# Reshaping a Minibinder for a Cellulose Binding Domain

The binder covers a patch of strands and neighboring loops where tryptophans lie among polar side chains. This surface belongs to a cellulose binding domain-containing protein from Pseudonocardiaceae.

Target sequence: MANLNSRGLCAGMISTATGRAVAPTGGSDPGNPPPSGGSCTATYRTSQQWGDRFNGEVTIRAGSAAITSWTATVRLTSPQRVSTTWSGTPSWDSSGIVMTMRPNGNGNLGPGASTTFGFTVMANGQWATPAVSCATP

Starting minibinder, 80 residues: QNMRRMFERLLGDSAVSNATLLRAMPIAINYLEGQAERKGSPRLRRMYERVERAFSAARPGDYRRVFEAMYRLHRELEAA

Computed backbone of the complex, before any changes:
């Protein structure tokens, strides 16, 4: 499978998500929108690819208000596995393919400011671009 | 060759930014992993693992120190 994300530019697929809840989805929740406050977005790029591996870089950007923390979700596609992470503290679901990334000294962002974290993926034959999102507490 | 030049250029620049170091470190750590695997020495593998853990845990104030540790490992790998 030829994935255009294998270019040296690492301009791979970009996933962006606003970290605030913008619409209630119904169900048992009251449908109250979250308070207007700091929000964040996550964008992804593949920064390097070699052999059976690639590096992902996620840019976390604060919205119009400062934030003091963020939580990013990185969803892989089996059998991808992460080997190394940096600029964040990871935790994993039981499947090992959903990584939650929290700040490691880089959680305070002024309005419009950004930070990055990264990770190495062992593709194991699966080259799908990780899906990323950001939320604030 | 290119890796040694990169290390020396960035570490020789007292004004180098953390953003620049953070761009270089993932490239360096991947290169170091490959070299440690090729050498096959348990000592070099343990040195790599220590540096990789430091990189993974680094806060922004740690970046230059960790990059220096990557350079020291690079020199050990070159000498082996």
């Amino acid at each position: 499978m030829a994935n255009l994300n294998s270019r040296g530019l690492c301009a791979g697929m970009i996933s962006t998500a606003t970290g605030r809840a913008v619409a209630p989805t119904g169900g048992s929740d009251p449908g109250n929108p979250p308070p207007s406050g700091g929000s964040c977005t996550a964008t992804y790029r593949t920064s390097q690819q070699w052999g059976d591996r690639f590096n992902g870089e996620v840019t976390i950007r604060a919205g119009s208000a400062a934030i003091t923390s963020w939580t990013a979700t990185v969803r892989l596609t089996s059998p991808q596995r992460v080997s190394t992470t940096w600029s964040g503290t990871p935790s994993w679901d039981s499947s090992g393919i959903v990584m939650t990334m929290r700040p490691n000294g880089n959680g305070n962002l002024g309005p419009g400011a950004s930070t990055t974290f990264g990770f190495t993926v062992m593709a194991n034959g699966q080259w799908a671009t990780p899906a990323v999102s950001c939320a604030t507490p | 060759q290119n890796m040694r030049r990169m290390f020396e250029r960035l570490l020789g620049d007292s004004a180098v930014s953390n953003a620049t170091l953070l761009r270089a470190m993932p490239i360096a750590i991947n290169y170091l992993e490959g070299q440690a695997e090729r050498k096959g020495s348990p000592r070099l593998r343990r040195m790599y693992e220590r540096v990789e853990r430091a990189f993974s845990a680094a806060r922004p104030g740690d970046y230059r120190r960790v990059f220096e540790a990557m350079y020291r490992l690079h020199r050990e790998l070159e000498a082996a």

All structures and binding changes here are computed, not measured. Residues belong to the binder unless marked as the target's.

Initially, binder helix 2 meets target Q48, W50, R53 and W86, while helix 3 and the following loop meet target T84 through W86 and N104. Each mutant is made from, and compared with, the best design so far, called the parent.

## Mutant 1

Imagine the parent with E33→H, S56→H and R59→M. How does predicted affinity compare?

Result: Far lower. The binder docks differently. Position 33 in helix 2 trades its salt bridge to target R53 for target S87 and N104, H56 in helix 3 reaches target W86, and loop residue M59 has no lasting partner. Losing the charge pair may contribute.

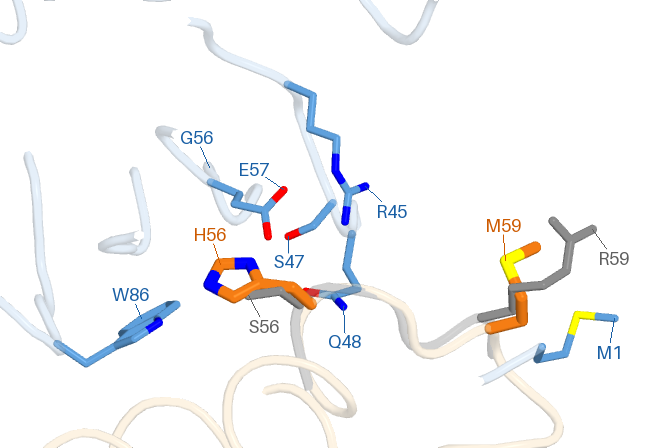
S56→H and R59→M near target R45, Q48 and W86, with the parent overlaid on the new pose (old side chains gray, new orange, target blue). Each close-up shows one of several predicted models, with close polar atoms joined by dashes; the text goes by what most predictions agree on, which may be fewer bonds.

## Mutant 2

Is binding predicted to improve with E33→D and F55→Y?

Result: No, it is far worse, with no reliable bound structure. In the parent, E33 pairs with target R53, and F55 in helix 3 rests against target T84 and W86. Aspartate keeps the charge, so tyrosine's added hydroxyl is a plausible, unproven culprit.

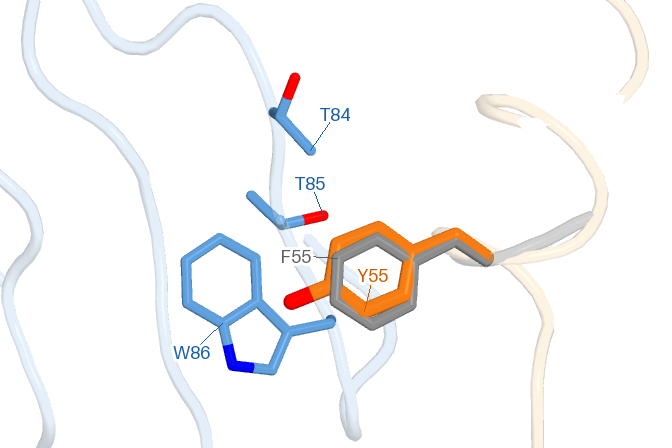
F55→Y in the parent's pose, beside target T84 and W86.

## Mutant 3

Is the N30→H, E52→R, F55→Y mutant predicted to be a poorer binder?

Result: Yes, much poorer, and its placement is uncertain. The parent's N30 in helix 2 hydrogen-bonds to target Q48, and E52 in helix 3 to target T84. A bulkier ring, a reversed charge or the recurring tyrosine could each disturb the fit.

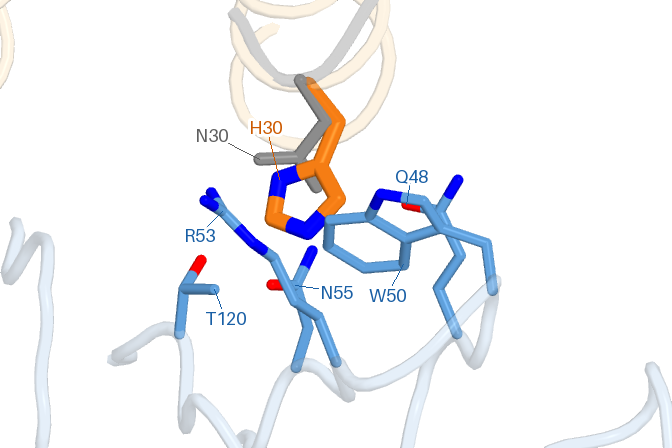
N30→H in the parent's pose, near target Q48, W50 and R53.

## Mutant 4

Is the A58→G, R59→K mutant expected to bind more or less avidly?

Result: Far less avidly, with no settled docking. Both original loop residues hydrogen-bond to target N104, A58 through its backbone. Glycine may loosen the loop, and lysine lacks arginine's broad hydrogen-bonding tip.

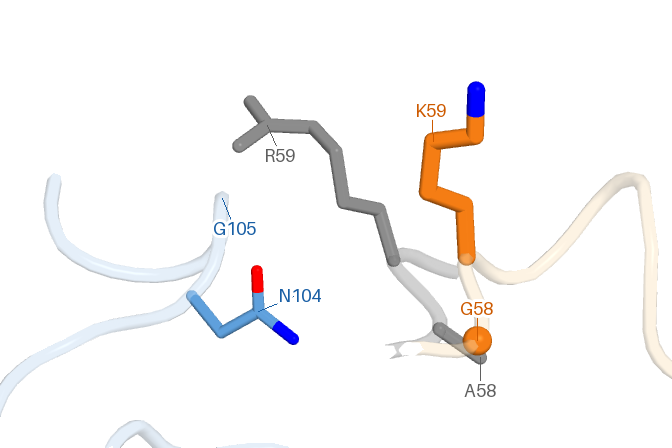
A58→G and R59→K beside target N104 and G105.

## Mutant 5

Suppose the parent gains E33→D, S56→Q and R59→L. What happens to predicted affinity?

Result: It falls sharply, and no dependable complex emerges. Three polar links are altered together, to target R53, the T85 backbone and N104. Glutamine may be too long to replace serine against a backbone.

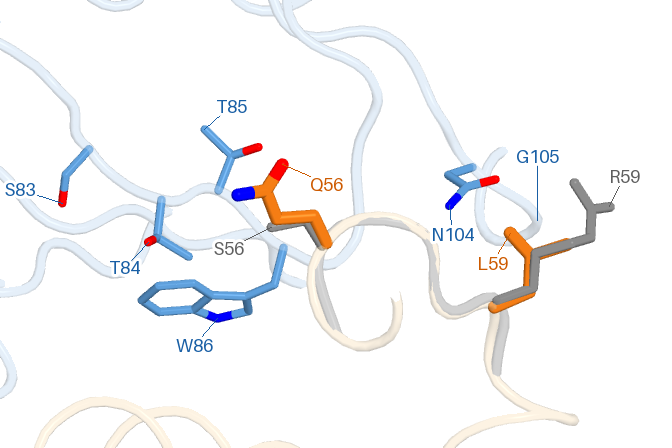
S56→Q and R59→L in the parent's pose, near target T85 and N104.

## Mutant 6

Do A15→E, P26→M and R59→E improve computed binding?

Result: No, it is much worse, and the binder cannot be placed reliably. Loop residue A15 has no stable contact to lose, but P26 in helix 2 lies against target W86. Methionine may crowd that ring, while E59 reverses the charge beside target N104.

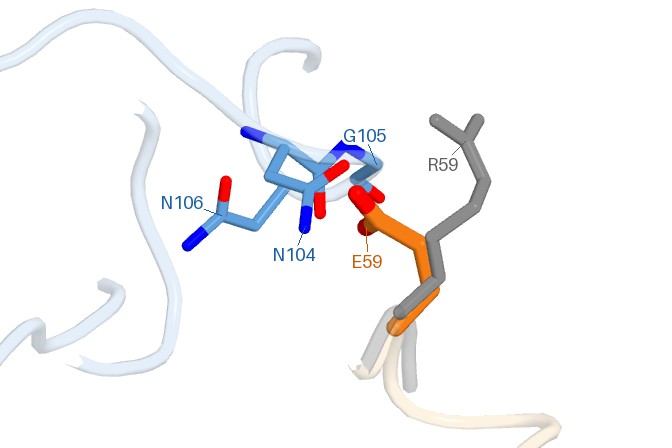
R59→E in the parent's pose, beside target N104 through N106.

## Mutant 7

Is the E52→D, S56→A, A58→R mutant modelled as a poorer binder?

Result: Yes, far poorer, without a clear binding mode. Alanine removes the hydroxyl that bonds to the target T85 backbone, aspartate may fall short of target T84, and arginine adds bulk near target N104. Their effects cannot be separated.

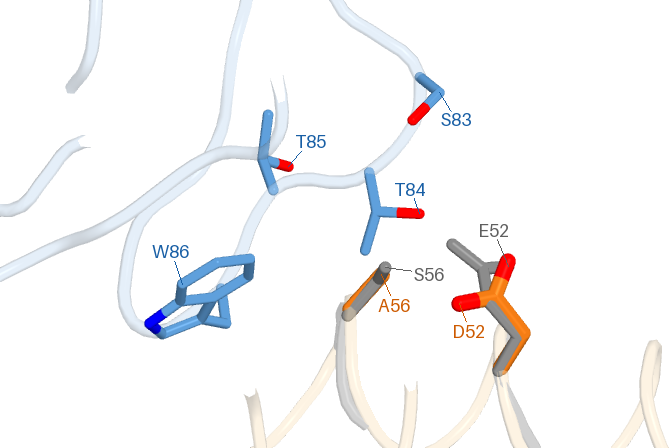
E52→D and S56→A in the parent's pose, along target S83 through W86.

## Mutant 8

With M6→L and G34→R, is predicted binding more or less avid?

Result: More avid, and this mutant becomes the parent. Two previously unengaged positions now make contact: L6 in helix 1 with target L4, and R34 in helix 2 with target W50. I27 settles against target Q48, while N30 switches its hydrogen bonding from target Q48 to R53 and T120. These gains apparently outweigh placing R34 near the like-charged target R53.

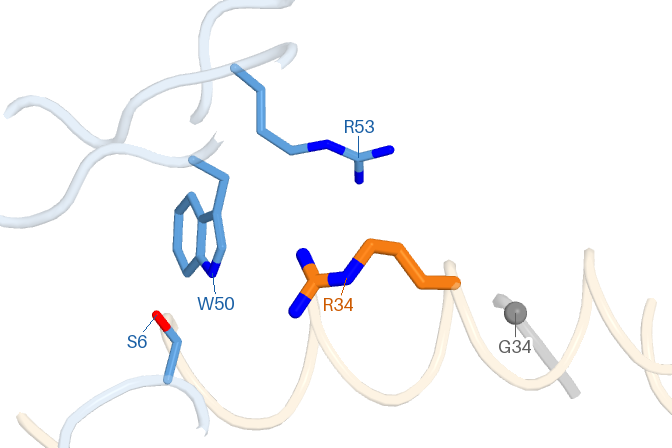
G34→R with target S6, W50 and R53.

## Mutant 9

Picture this parent with S56→Q, A57→K and R59→L. How does expected affinity compare?

Result: Much lower. Q56 bonds to target T84 instead of the T85 backbone, and E52 and F55 lose their packing against target T84. K57, ending helix 3, loses the backbone bond to target N104, though L59 still touches that residue. The longer glutamine may displace its neighbors.

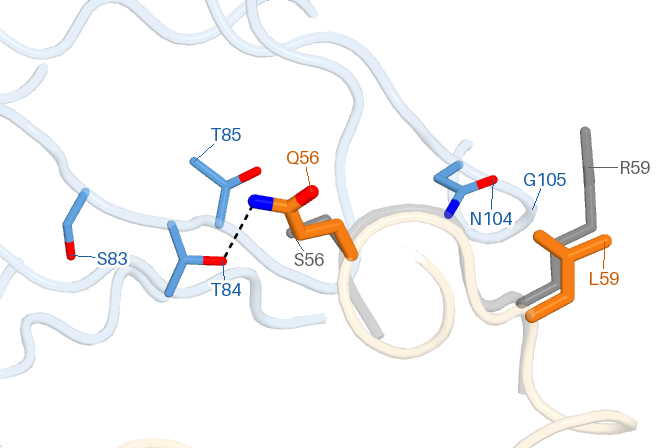
S56→Q and R59→L near target T84, T85 and N104.

## Mutant 10

Is the binder predicted to bind better with Y31→W and E52→N?

Result: No, far worse. Position 31 in helix 2 makes no persistent contact either way. N52 keeps the hydrogen bond to target T84 but loses the packing. That small difference does not readily explain so large a drop.

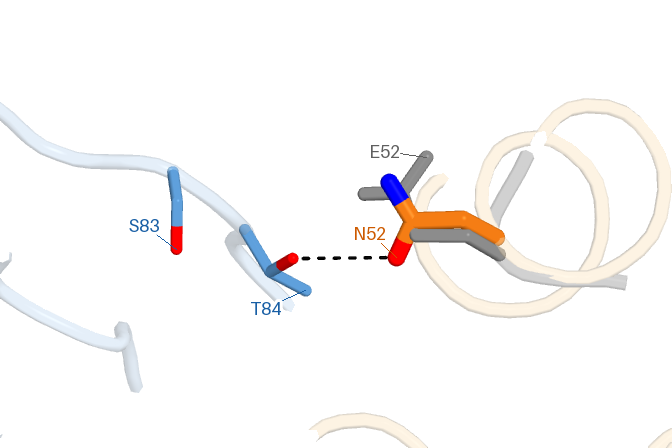
E52→N beside target S83 and T84.

## Mutant 11

Do L22→W, R23→M and R34→I make a poorer predicted binder?

Result: Yes, by a wide margin, leaving the docking unresolved. In the parent's helix 2, L22 only grazes target W86 and its surroundings, and R23 brushes target M1. Tryptophan may not fit, and isoleucine may not reach target W50 as arginine does.

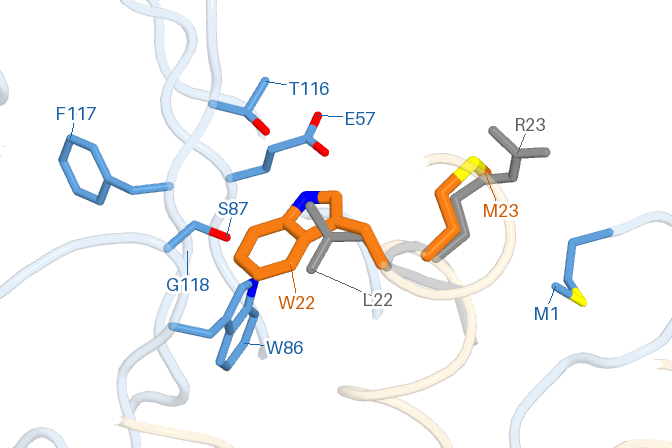
L22→W and R23→M in the parent's pose, near target M1, W86 and T116.

## Mutant 12

Are L6→M, A24→G and R59→V expected to strengthen or weaken binding?

Result: They weaken it greatly, and no convincing complex forms. The mutations replace side chains touching target L4 and N104. A24 has no regular partner, but glycine could destabilize helix 2.

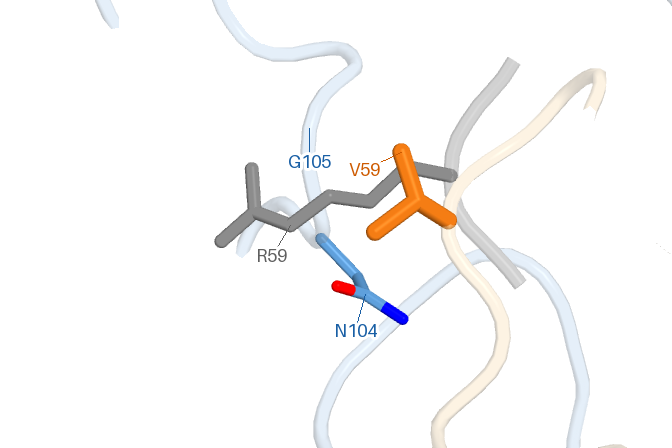
R59→V beside target N104 and G105.

## Mutant 13

Imagine only P26→W, N30→T and S56→T are introduced. Where does predicted affinity go?

Result: Far down, with no trustworthy pose. Tryptophan may collide with target W86. Threonine probably cannot reproduce N30's hydrogen bonds to target R53, N55 and T120, and at 56 it adds a branch near target T85.

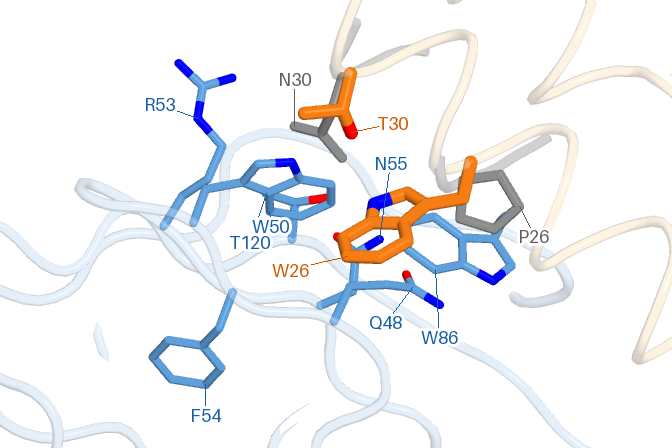
P26→W and N30→T in the parent's pose, near target N55, W86 and T120.

## Mutant 14

Does modelled binding improve with P26→A, E33→D and R59→L?

Result: Yes, and this mutant becomes the parent. The binder shifts, bringing I27 against target L9 and N30 against target R53 and T120. A26 still touches target W86 and adds a backbone hydrogen bond to target N55. D33 keeps the salt bridge, and L59 keeps the packing against target N104 without the hydrogen bond.

No single mutation earns the credit. E33→D and R59→L also occur in mutant 5, which casts suspicion on S56→Q there, although the parents differ.

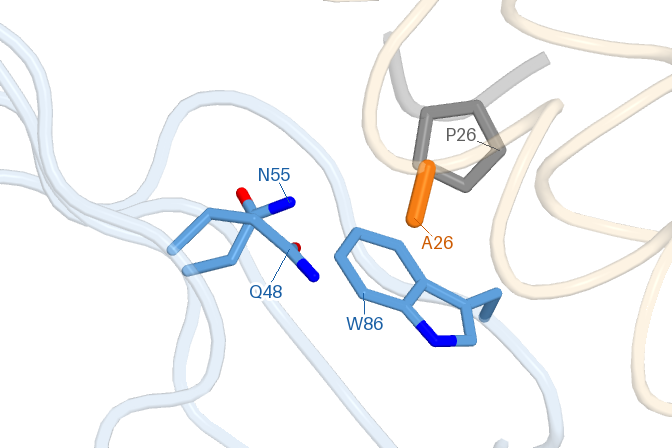
P26→A with target Q48, N55 and W86.

## Mutant 15

Is the R23→M, S56→T mutant a poorer binder in the prediction?

Result: Yes, much poorer. M23 merely skims the target. T56 retains the bond to the target T85 backbone and adds contact with target P90, but the binder moves, losing A26's bond to target N55 and I27's packing against target L9. Local gains may come at helix 2's expense.

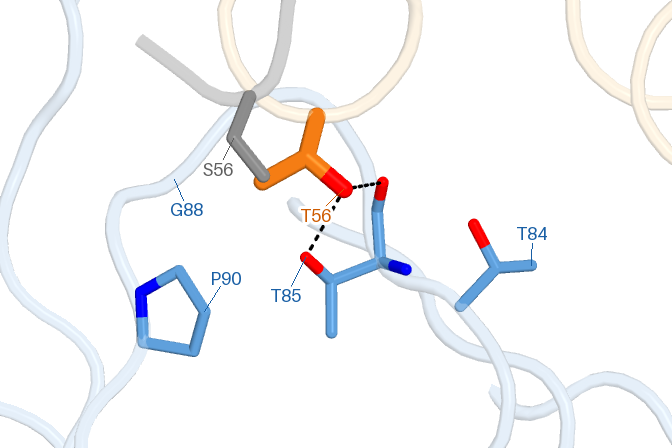
S56→T near target T85, G88 and P90.

## Mutant 16

Would the R23→K, E52→D mutant be predicted to bind more or less avidly?

Result: Far less avidly, with its position undetermined, although both charges are preserved. R23 has no consistent contact in the parent, so E52's shortened reach toward target T84 is the likelier cause.

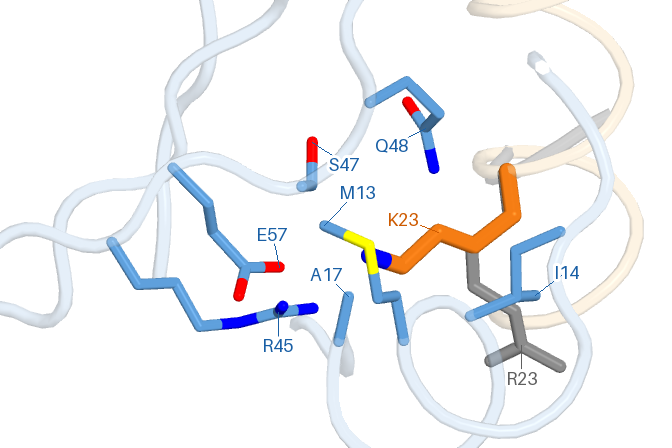
R23→K in the parent's pose, near target I14, S47 and E57.

## Mutant 17

Consider the parent with A26→P, R34→Y and E52→Q. How does computed affinity compare?

Result: It is roughly unchanged, so the parent stays. Y34 removes the like-charge pairing, touches target W50 and hydrogen-bonds to target D52 and R53. Q52 preserves the target T84 contacts and adds a bond to the target S83 backbone. P26 keeps the bond to target N55, which therefore does not require alanine. Perhaps offsetting the gains, a shift costs L22 its packing against target W86, and N30 its packing against target T120.

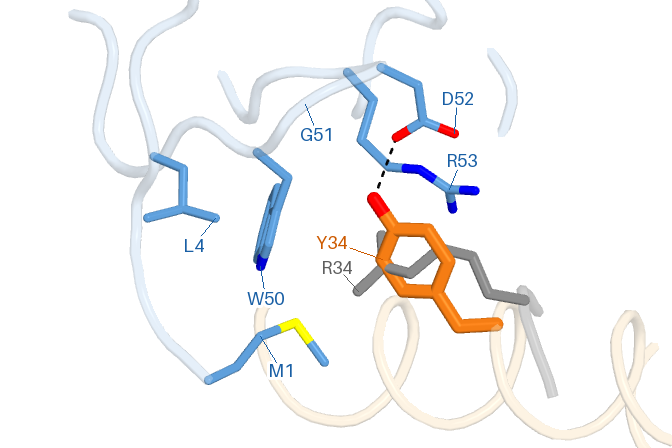
R34→Y with target W50, D52 and R53.

## Mutant 18

Is predicted binding better with Q1→P, I27→Q and N30→E?

Result: No, far worse, with no well-defined complex. Q1 has no steady partner, but I27 nestles against target L9, I14 and Q48, a largely hydrophobic spot that glutamine may suit poorly. Glutamate also cannot donate hydrogen bonds as N30's amide can.

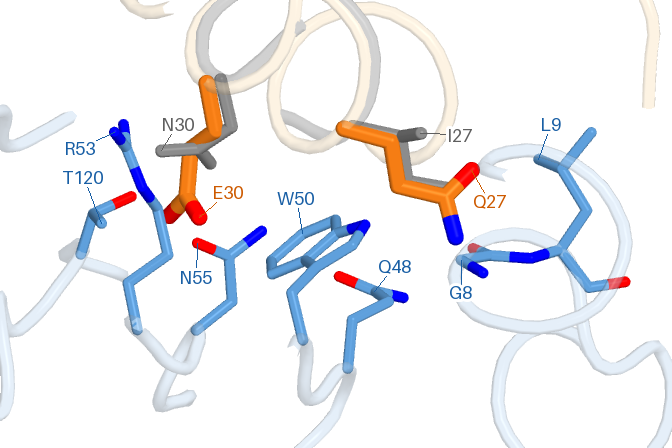
I27→Q and N30→E in the parent's pose, near target L9, R53 and T120.

## Mutant 19

Is the L6→F, R23→V, I29→Y mutant expected to bind more poorly?

Result: Yes, far more poorly, and its docking is unclear. The parent's L6 only brushes target L9, while R23 and I29 hold no stable contacts, so the interface offers little explanation.

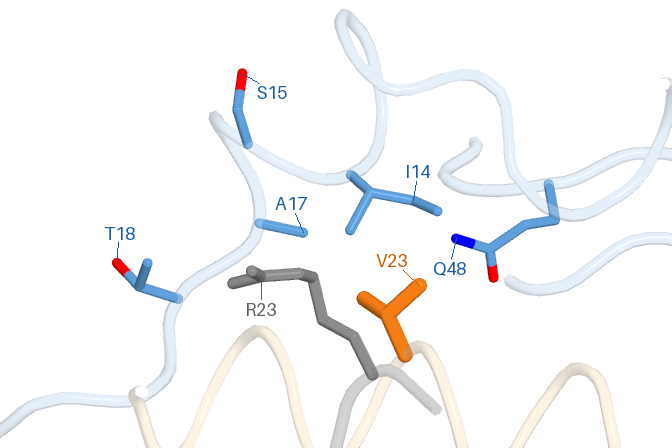
R23→V in the parent's pose, near target I14, A17 and Q48.

## What the target favors

The best design is mutant 14, which carries M6→L, P26→A, E33→D, G34→R and R59→L and is predicted to bind far better than the start.

Final sequence: QNMRRLFERLLGDSAVSNATLLRAMAIAINYLDRQAERKGSPRLRRMYERVERAFSAALPGDYRRVFEAMYRLHRELEAA

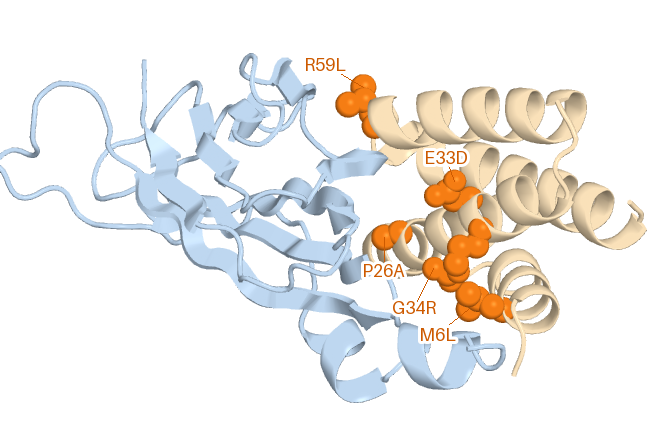
The final complex, with the target pale blue, the binder pale orange and mutated side chains as orange spheres.

On helix 2, the predictions favor compact alanine or proline at 26 against target W86, with L22 alongside, and hydrophobic I27 against target L9 and I14. They favor N30's amide for bonding to target R53, N55 and T120, an acid at 33 for target R53, and a large arginine or tyrosine at 34.

On helix 3, they favor glutamate or glutamine at 52 for target T84, F55 against target T84 and W86, and a small serine at 56 for the target T85 backbone. A57's backbone and leucine or arginine at loop position 59 engage target N104.

The predictions disfavor mutants with bulk at 26, a polar residue at 27, a shorter side chain at 52, tyrosine at 55, new glycines, or any tested replacement of N30 or S56. Because every mutant combines mutations, each preference remains an inference.